# Mutational analysis of a minibinder against YdgT

The target was the transcription modulator YdgT from the Tenebrionibacter/Tenebrionicola group: MTVLDYLLKFRKVNTLESLEKLFDRLNYSLTNTNDIINMYRAADHRRAELVSGGRLFDPGQVPKSIWRYVQ

The starting design was an 89-residue minibinder: SKKEKAEAMIEEAVAKYLKKLGSKGDPDLKDVLYKLAGVAEKGEVTDEVLSEAIEELEKMSKDKSLSKDDREIAKELKEALEEIKKKLQ

This is the structural model for those sequences.
Amino acid sequence: MTVLDYLLKFRKVNTLESLEKLFDRLNYSLTNTNDIINMYRAADHRRAELVSGGRLFDPGQVPKSIWRYVQ
Amino acid sequence: SKKEKAEAMIEEAVAKYLKKLGSKGDPDLKDVLYKLAGVAEKGEVTDEVLSEAIEELEKMSKDKSLSKDDREIAKELKEALEEIKKKLQ
């Protein structure tokens, strides 16, 4: 799965709490190197969207200043 | 090739250490991991790229603003990259 595939899955949930539940399930089950990296990128991207009031960013367009608020 | 093997080893190391960090790992350490994955995916790994990452990780391994766990991950990743760098030579 690509970064975008995982981002679309994560965009189906709208709270950090529900995002972390989905992230934890995937983090436990994934074993493929590329899938793990792509999932982590997408999860961090979605965290940035949710801490920005649910604002949607295109892949690679999250402002660097926002990453300080993504734990 | 030596380069292709090193790039695969970098991607495997990135995935391993992302999983050890989990969701709440230090954002600067994740940035190093994501940059390494990006250059490996593009076939752009060089001695210079690895040396720069090793220096950043050494600094993080001693940075008391990071948690003990994150400092240890930075140290382990640095050591993994040093071994990978040897394989490029």

The site on YdgT was largely helical, with a hydrophobic patch (Ile36, Ile37 and Tyr40) beside the charged Arg41, Asp44 and Arg47. Binder Val14, Ala15, Leu18 and Lys19 in helix 1 covered the patch, together with Ala37 in helix 2. Binder Lys30 and Tyr34, also in helix 2, faced the charged residues.

All structures and effects on binding described here were computed by a prediction model, not measured in a laboratory. Each mutant was made from and compared with the running best, initially the starting design.

## Mutant 1

Binder Leu18 to Ala was combined with Tyr34 to Lys. The leucine had rested on target Ile37 and Tyr40, while the tyrosine had packed and hydrogen-bonded with target Tyr40, Arg41 and Asp44. Predicted affinity was much lower. The model found no reliable placement for the binder, plausibly because two central packing side chains were replaced at once.

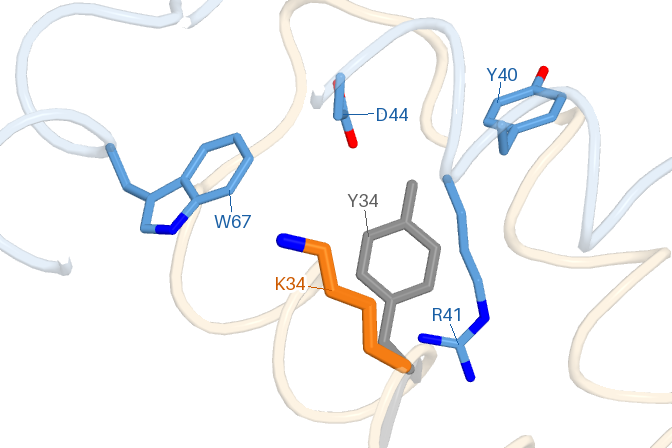
Tyr34 to Lys is overlaid on the earlier pose, with the old side chain gray, the new one orange, and target Tyr40, Arg41, Asp44 and Trp67 blue. Each close-up shows one of several predicted models, with close polar atoms joined by dashes; a bond that most other predictions lack is treated as absent in the text.

## Mutant 2

Binder Lys19 to Ile accompanied Tyr34 to Ile. Lys19 had hydrogen-bonded to the backbone of target Asn27 and Leu30 and lain against Asn27, Ile36 and Tyr40. By the model, this mutant was far less likely to bind. Its bound position was uncertain, but an isoleucine side chain could have supplied neither residue's hydrogen bonds.

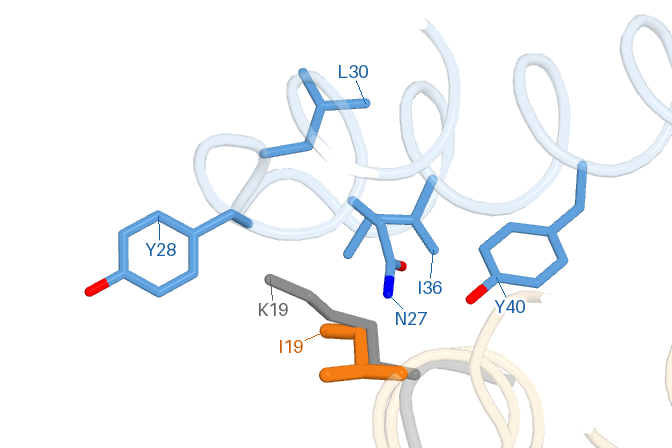
Lys19 to Ile is shown with target Asn27, Leu30, Ile36 and Tyr40.

## Mutant 3

Binder Tyr34 to Lys was paired with Glu79 to Lys, at a helix 4 position without lasting target contact. The modelled interaction became much weaker. Binder Lys34 formed a salt bridge with target Asp44, but the ring's packing and binder Lys30's own bridge to Asp44 disappeared. Since Lys79 stayed off the interface, losing the tyrosine was the likelier cause.

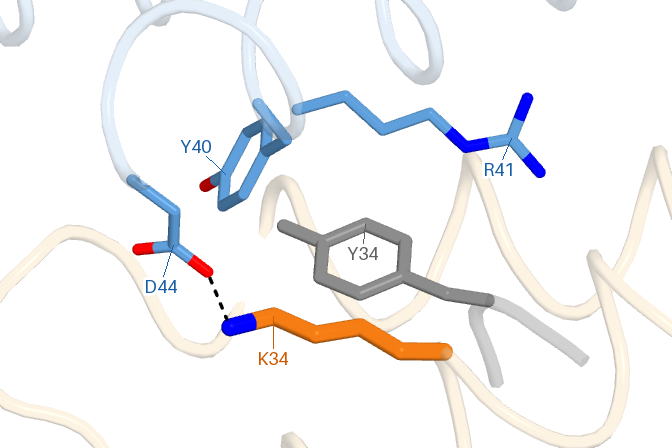
Tyr34 to Lys is shown with target Tyr40, Arg41 and Asp44.

## Mutant 4

The binder mutations were Glu12 to Ala in helix 1 and Pro27 to Asp in helix 2. Glu12 had grazed target Thr33, and Pro27 target Trp67 and Gln71. The mutant was predicted to bind more weakly. Binder Asp27 gained a hydrogen bond to target Gln71, so the contacts did not explain the decline.

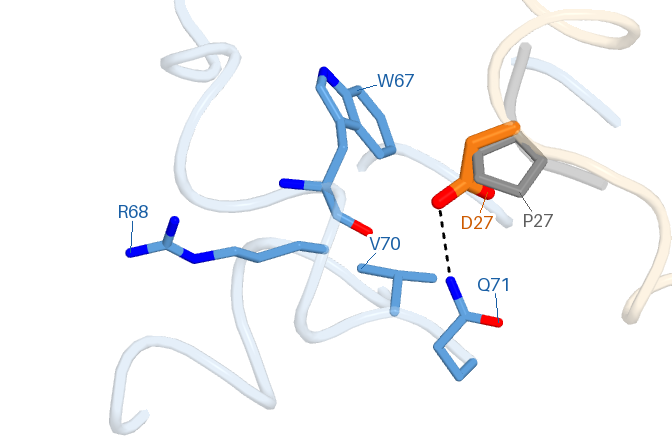
Pro27 to Asp is shown with target Trp67, Arg68, Val70 and Gln71.

## Mutant 5

Binder Glu11 to Trp in helix 1 came with Gly25 to Ser in the following loop. Glu11 had lightly touched target Thr33, Asn34 and Ile37, and Gly25 target Gln71. The pair was expected to reduce affinity greatly. No dependable complex emerged; the bulky indole or the loss of glycine's flexibility may have interfered.

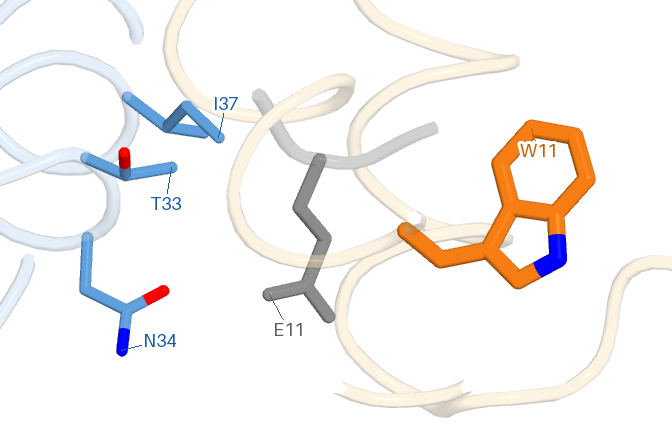
Glu11 to Trp is overlaid on the earlier pose beside target Thr33, Asn34 and Ile37.

## Mutant 6

Gly22 to Leu and Ser23 to Met altered the same binder loop. Gly22 had brushed target Phe23 and Tyr40, and Ser23 had rested on Phe23. Predicted affinity fell sharply. Binder Met23 lay against target Arg47 instead, and binder Ala15 lost its packing with target Thr33 and Ile36, suggesting that the bulkier loop had shifted helix 1.

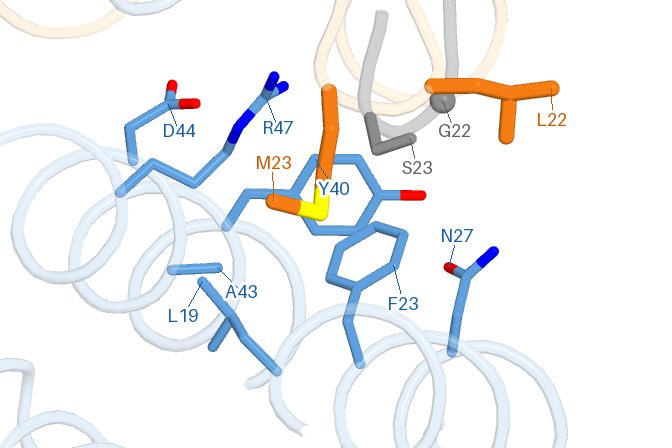
Ser23 to Met and Gly22 to Leu are shown with target Phe23, Asn27, Tyr40 and Arg47.

## Mutant 7

Binder Tyr34 to Asp was joined by Gly38 to Ala, one helical turn along, where the glycine had just reached target Arg41. Much weaker binding was predicted. Binder Asp34 and Glu41 both formed salt bridges with Arg41, but these apparently could not replace a ring that had spanned target Tyr40, Arg41 and Asp44.

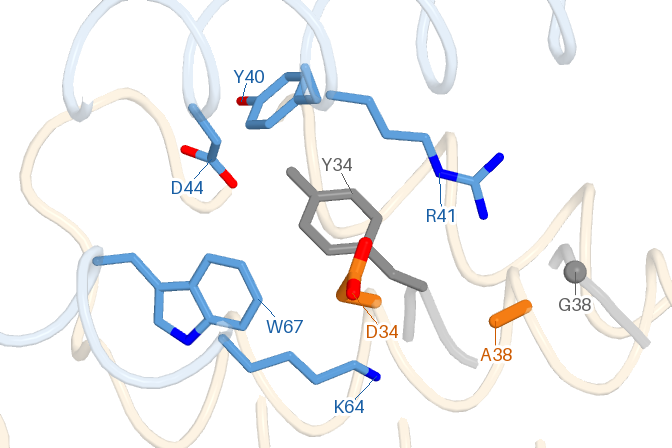
Tyr34 to Asp and Gly38 to Ala are shown with target Tyr40, Arg41 and Asp44.

## Mutant 8

Binder Lys19 to Glu reversed the charge beside target Asn27 and Leu30, and Gly25 to Trp enlarged a residue near target Gln71. The modelled interaction weakened. Binder Trp25 packed against target Asp44, Trp67, Val70 and Gln71, but Glu19 lacked the lysine's hydrogen bonds, and binder Ala15 and Ser23 lost their packing. Those losses may have outweighed the new contacts.

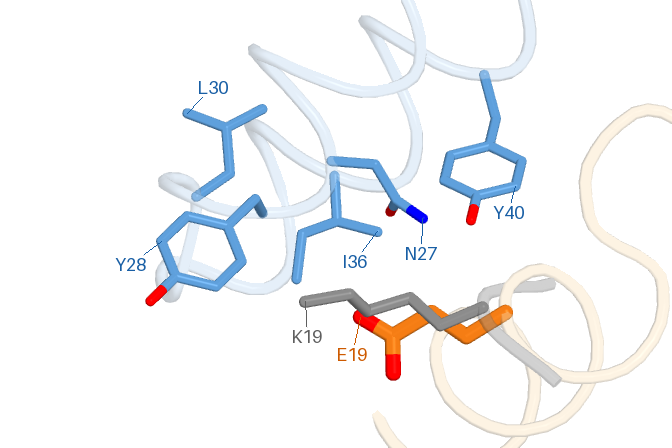
Lys19 to Glu is shown with target Asn27, Leu30, Ile36 and Tyr40.

## Mutant 9

Glu11 to His and Ala15 to Glu both lay in binder helix 1. Glu11 had skirted the patch, while Ala15 had sat on target Thr33 and Ile36. Predicted affinity was about the same, and the starting design was retained. Binder His11 packed against target Ile37 and Glu15 hydrogen-bonded to target Thr33, gains perhaps offset by the loss of binder Lys19's hydrogen bonds.

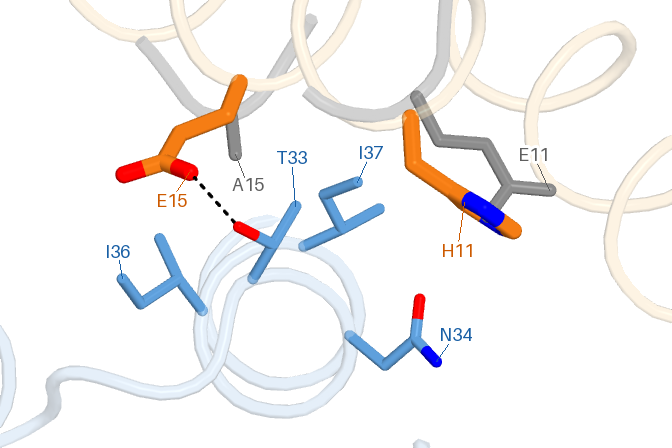
Ala15 to Glu and Glu11 to His are shown with target Thr33, Asn34, Ile36 and Ile37.

## Mutant 10

Binder Tyr34 to Lys recurred with Ser65 to Lys, at a loop position lacking steady target contact. The model judged binding far less likely. As in mutant 3, binder Lys34 replaced Lys30 as the salt-bridge partner of target Asp44, and binder Leu18 left target Ile37. Lys65 did not engage the target, again implicating the missing tyrosine.

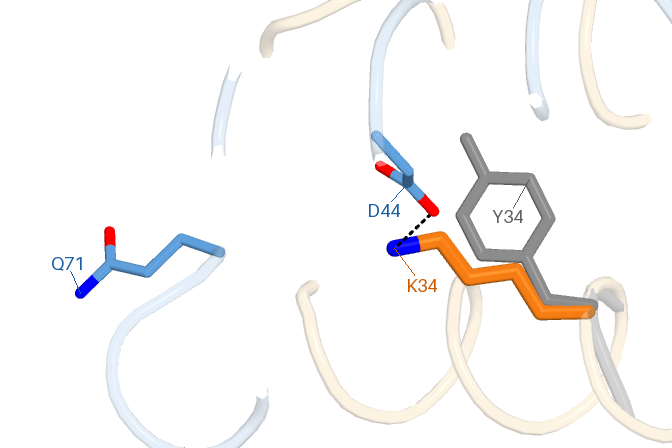
Tyr34 to Lys is shown with target Asp44 and Gln71, with the old binder overlaid on the new pose.

## Mutant 11

Binder Ala15 to Val and Ser23 to Val changed residues that had met target Thr33 and Ile36, and target Phe23, respectively. The mutant was predicted to bind more tightly and became the running best, carrying both valines forward.

Binder Val15 kept the alanine's contacts and added target Ile37, while Val23 switched to target Arg47. Binder Lys19 lost its hydrogen bonds, which therefore appeared dispensable. Fuller coverage of the hydrophobic patch by a branched, nonpolar side chain was a plausible explanation, although neither valine was tested alone.

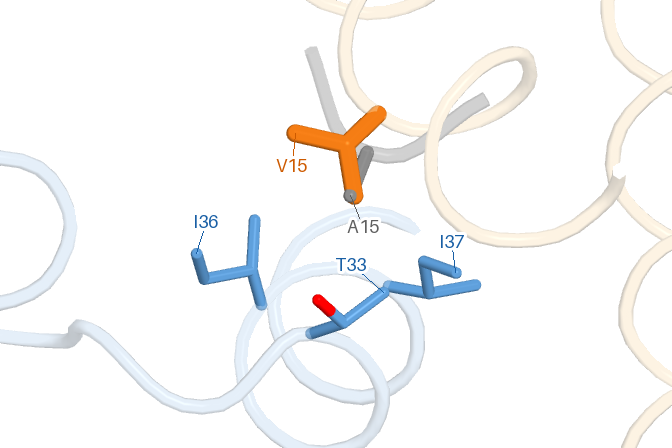
Ala15 to Val is shown with target Thr33, Ile36 and Ile37.

## Mutant 12

Binder Val15 to Ser, on the patch, was combined with Asp26 to Gln, at a loop position with no stable target contact. Predicted affinity was far lower than for mutant 11. Binder Ser15 retained target Ile37 but lost Thr33 and Ile36. A small polar side chain probably covered this surface poorly, though the loop mutation may have contributed.

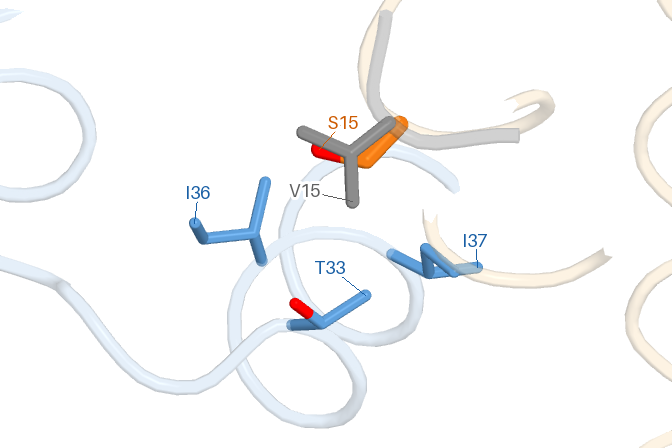
Val15 to Ser is shown with target Thr33, Ile36 and Ile37.

## Mutant 13

Binder Glu12 to Ala, near target Thr33, was paired with Lys30 to Thr. Lys30 had packed against target Asp44 and formed a salt bridge with it. The modelled interaction grew much weaker. Binder Thr30 scarcely reached Asp44, and binder Leu18 and Lys19 lost packing on the patch. Threonine presumably lacked the length and charge to pair with the carboxylate.

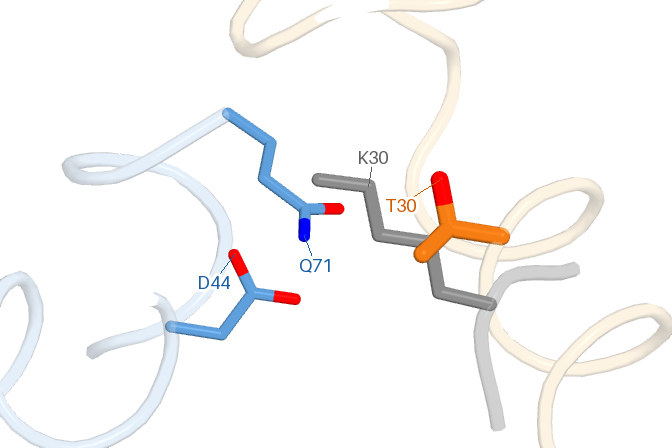
Lys30 to Thr is shown with target Asp44 and Gln71.

## Mutant 14

Lys24 to Leu and Asp26 to Thr neutralized two binder loop residues, of which only Lys24 had skimmed the target, at Gln71. A large reduction in affinity was expected. Binder Leu24 settled against Gln71, but binder Leu18 lost target Ile37. The original residues may have maintained a loop shape that positioned helix 1.

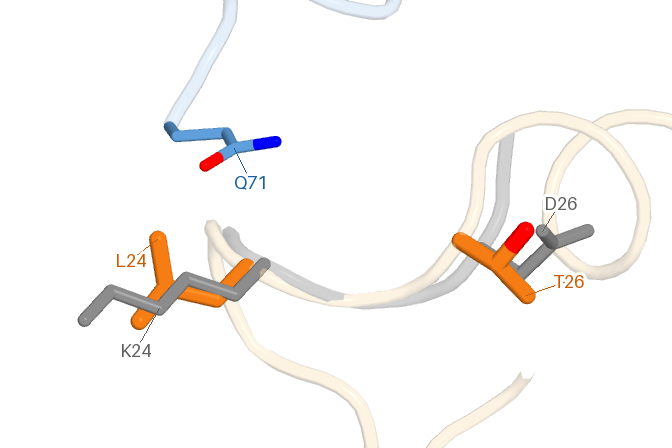
Lys24 to Leu and Asp26 to Thr are shown with target Gln71.

## Mutant 15

Binder Asp26 to Asn and Asp28 to Gln exchanged acids for amides where the loop met helix 2. Only Asp28 had approached the target, at Lys64. This mutant was less likely to bind, by the model. Neither amide held a target contact, and binder Leu18 again left target Ile37. Reduced attraction to Lys64 or an altered loop could have been responsible.

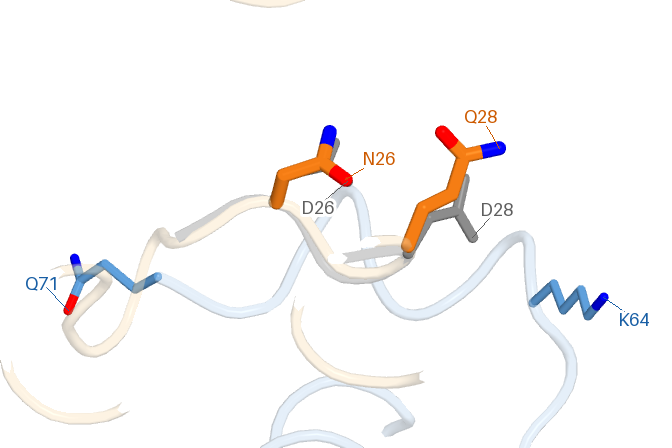
Asp28 to Gln and Asp26 to Asn are shown with target Lys64 and Gln71.

## Mutant 16

In binder helix 2, Lys30 to His replaced the salt-bridge partner of target Asp44, and Glu41 to Gln changed a marginal neighbor of target Asn34. Predicted affinity dropped steeply. Binder Gln41 hydrogen-bonded to target Asn34 and Asn38, but His30 hardly contacted Asp44. As with threonine, the missing salt bridge was the likely cost.

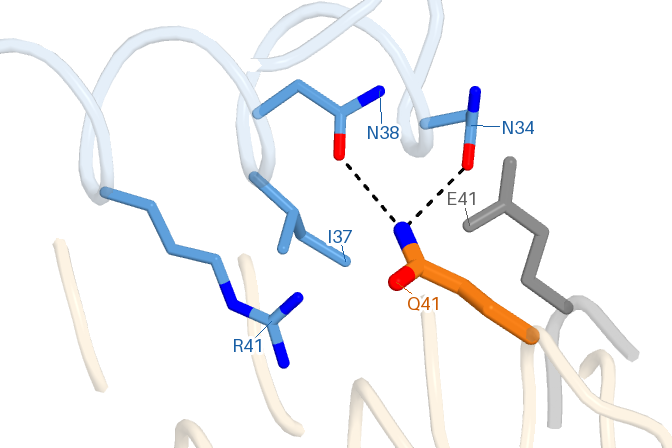
Glu41 to Gln is shown with target Asn34, Ile37, Asn38 and Arg41.

## Mutant 17

Binder Glu11 to Asp and Lys24 to Asn shortened side chains at the edge of the patch and beside target Gln71, respectively. The pair was expected to reduce affinity. Binder Asp11 packed against target Thr33 and Ile37, and Asn24 against Gln71, while binder Leu18 lost Ile37. A carboxylate was probably a poorer partner than leucine for that nonpolar residue.

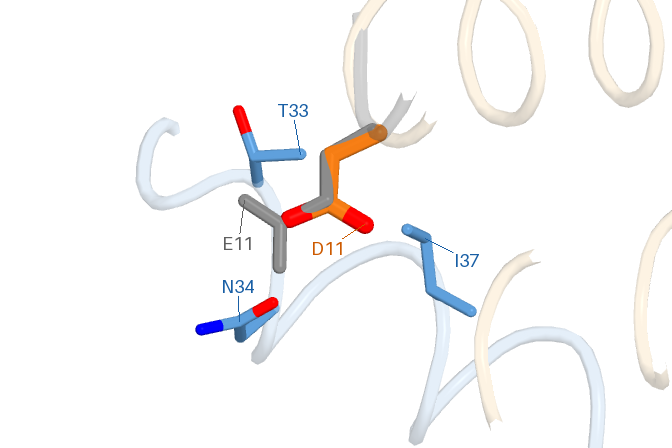
Glu11 to Asp is shown with target Thr33, Asn34 and Ile37.

## Mutant 18

Pro27 to Lys and Glu41 to Ala both lay in binder helix 2. In the running best, Pro27 had rested on target Trp67 and Glu41 had grazed target Asn34. The modelled interaction became stronger, and both mutations were kept.

The new residues made the same contacts as the old, leaving the gain unexplained. Lysine's long chain can lie along an indole ring and alanine favors helices, but neither effect was isolated.

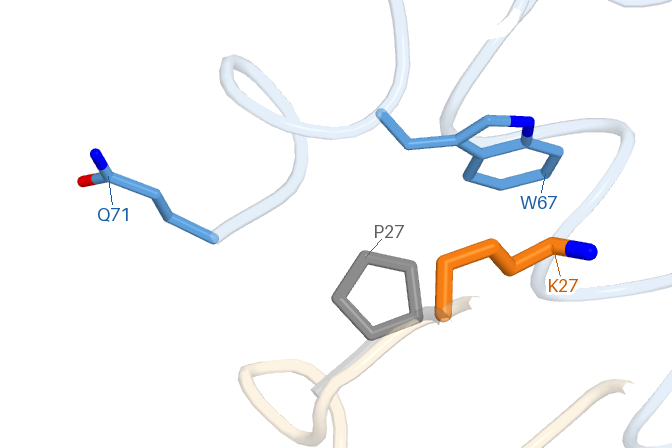
Pro27 to Lys is shown with target Trp67 and Gln71.

## The resulting design

Mutant 18 was the overall best, with a far higher predicted affinity than the starting design and a confidently modelled interface. It carried Ala15 to Val, Ser23 to Val, Pro27 to Lys and Glu41 to Ala.

Its sequence was: SKKEKAEAMIEEAVVKYLKKLGVKGDKDLKDVLYKLAGVAAKGEVTDEVLSEAIEELEKMSKDKSLSKDDREIAKELKEALEEIKKKLQ

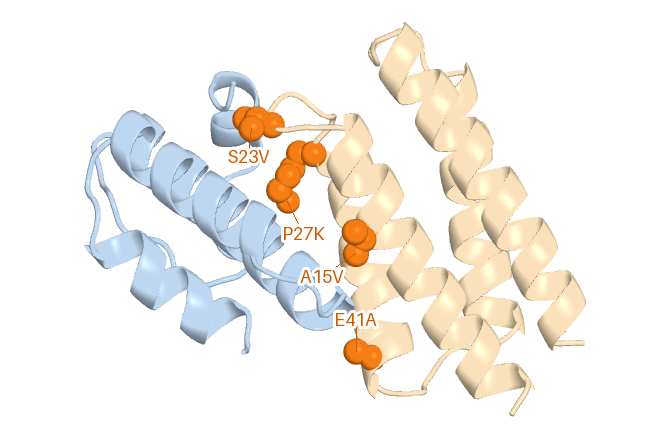
The whole final complex is shown with the target pale blue, the binder pale orange and the side chains that differ from the start as orange spheres.

## What the predictions favored against YdgT

The predictions favored nonpolar coverage of target Ile36, Ile37 and Tyr40 by binder Val14, Val15, Leu18, Ala37 and the aliphatic part of Lys19. Beside this patch, they favored tyrosine at binder position 34, for both packing and hydrogen bonds, and a long, positive side chain at position 30 to pair with target Asp44. At the rim of the best design, binder Val23 met target Arg47 and Gln71, Lys27 lay on target Trp67, and Asp28 formed a salt bridge with target Lys64.

The predictions disfavored mutants that replaced binder Tyr34, Lys30 or Asp26, put serine at position 15, enlarged the loop glycines, or drew Leu18 off target Ile37. Because mutations came in pairs, these assignments remained inferences. New hydrogen bonds or salt bridges did not restore predicted affinity once binder Tyr34 or Lys30 was gone.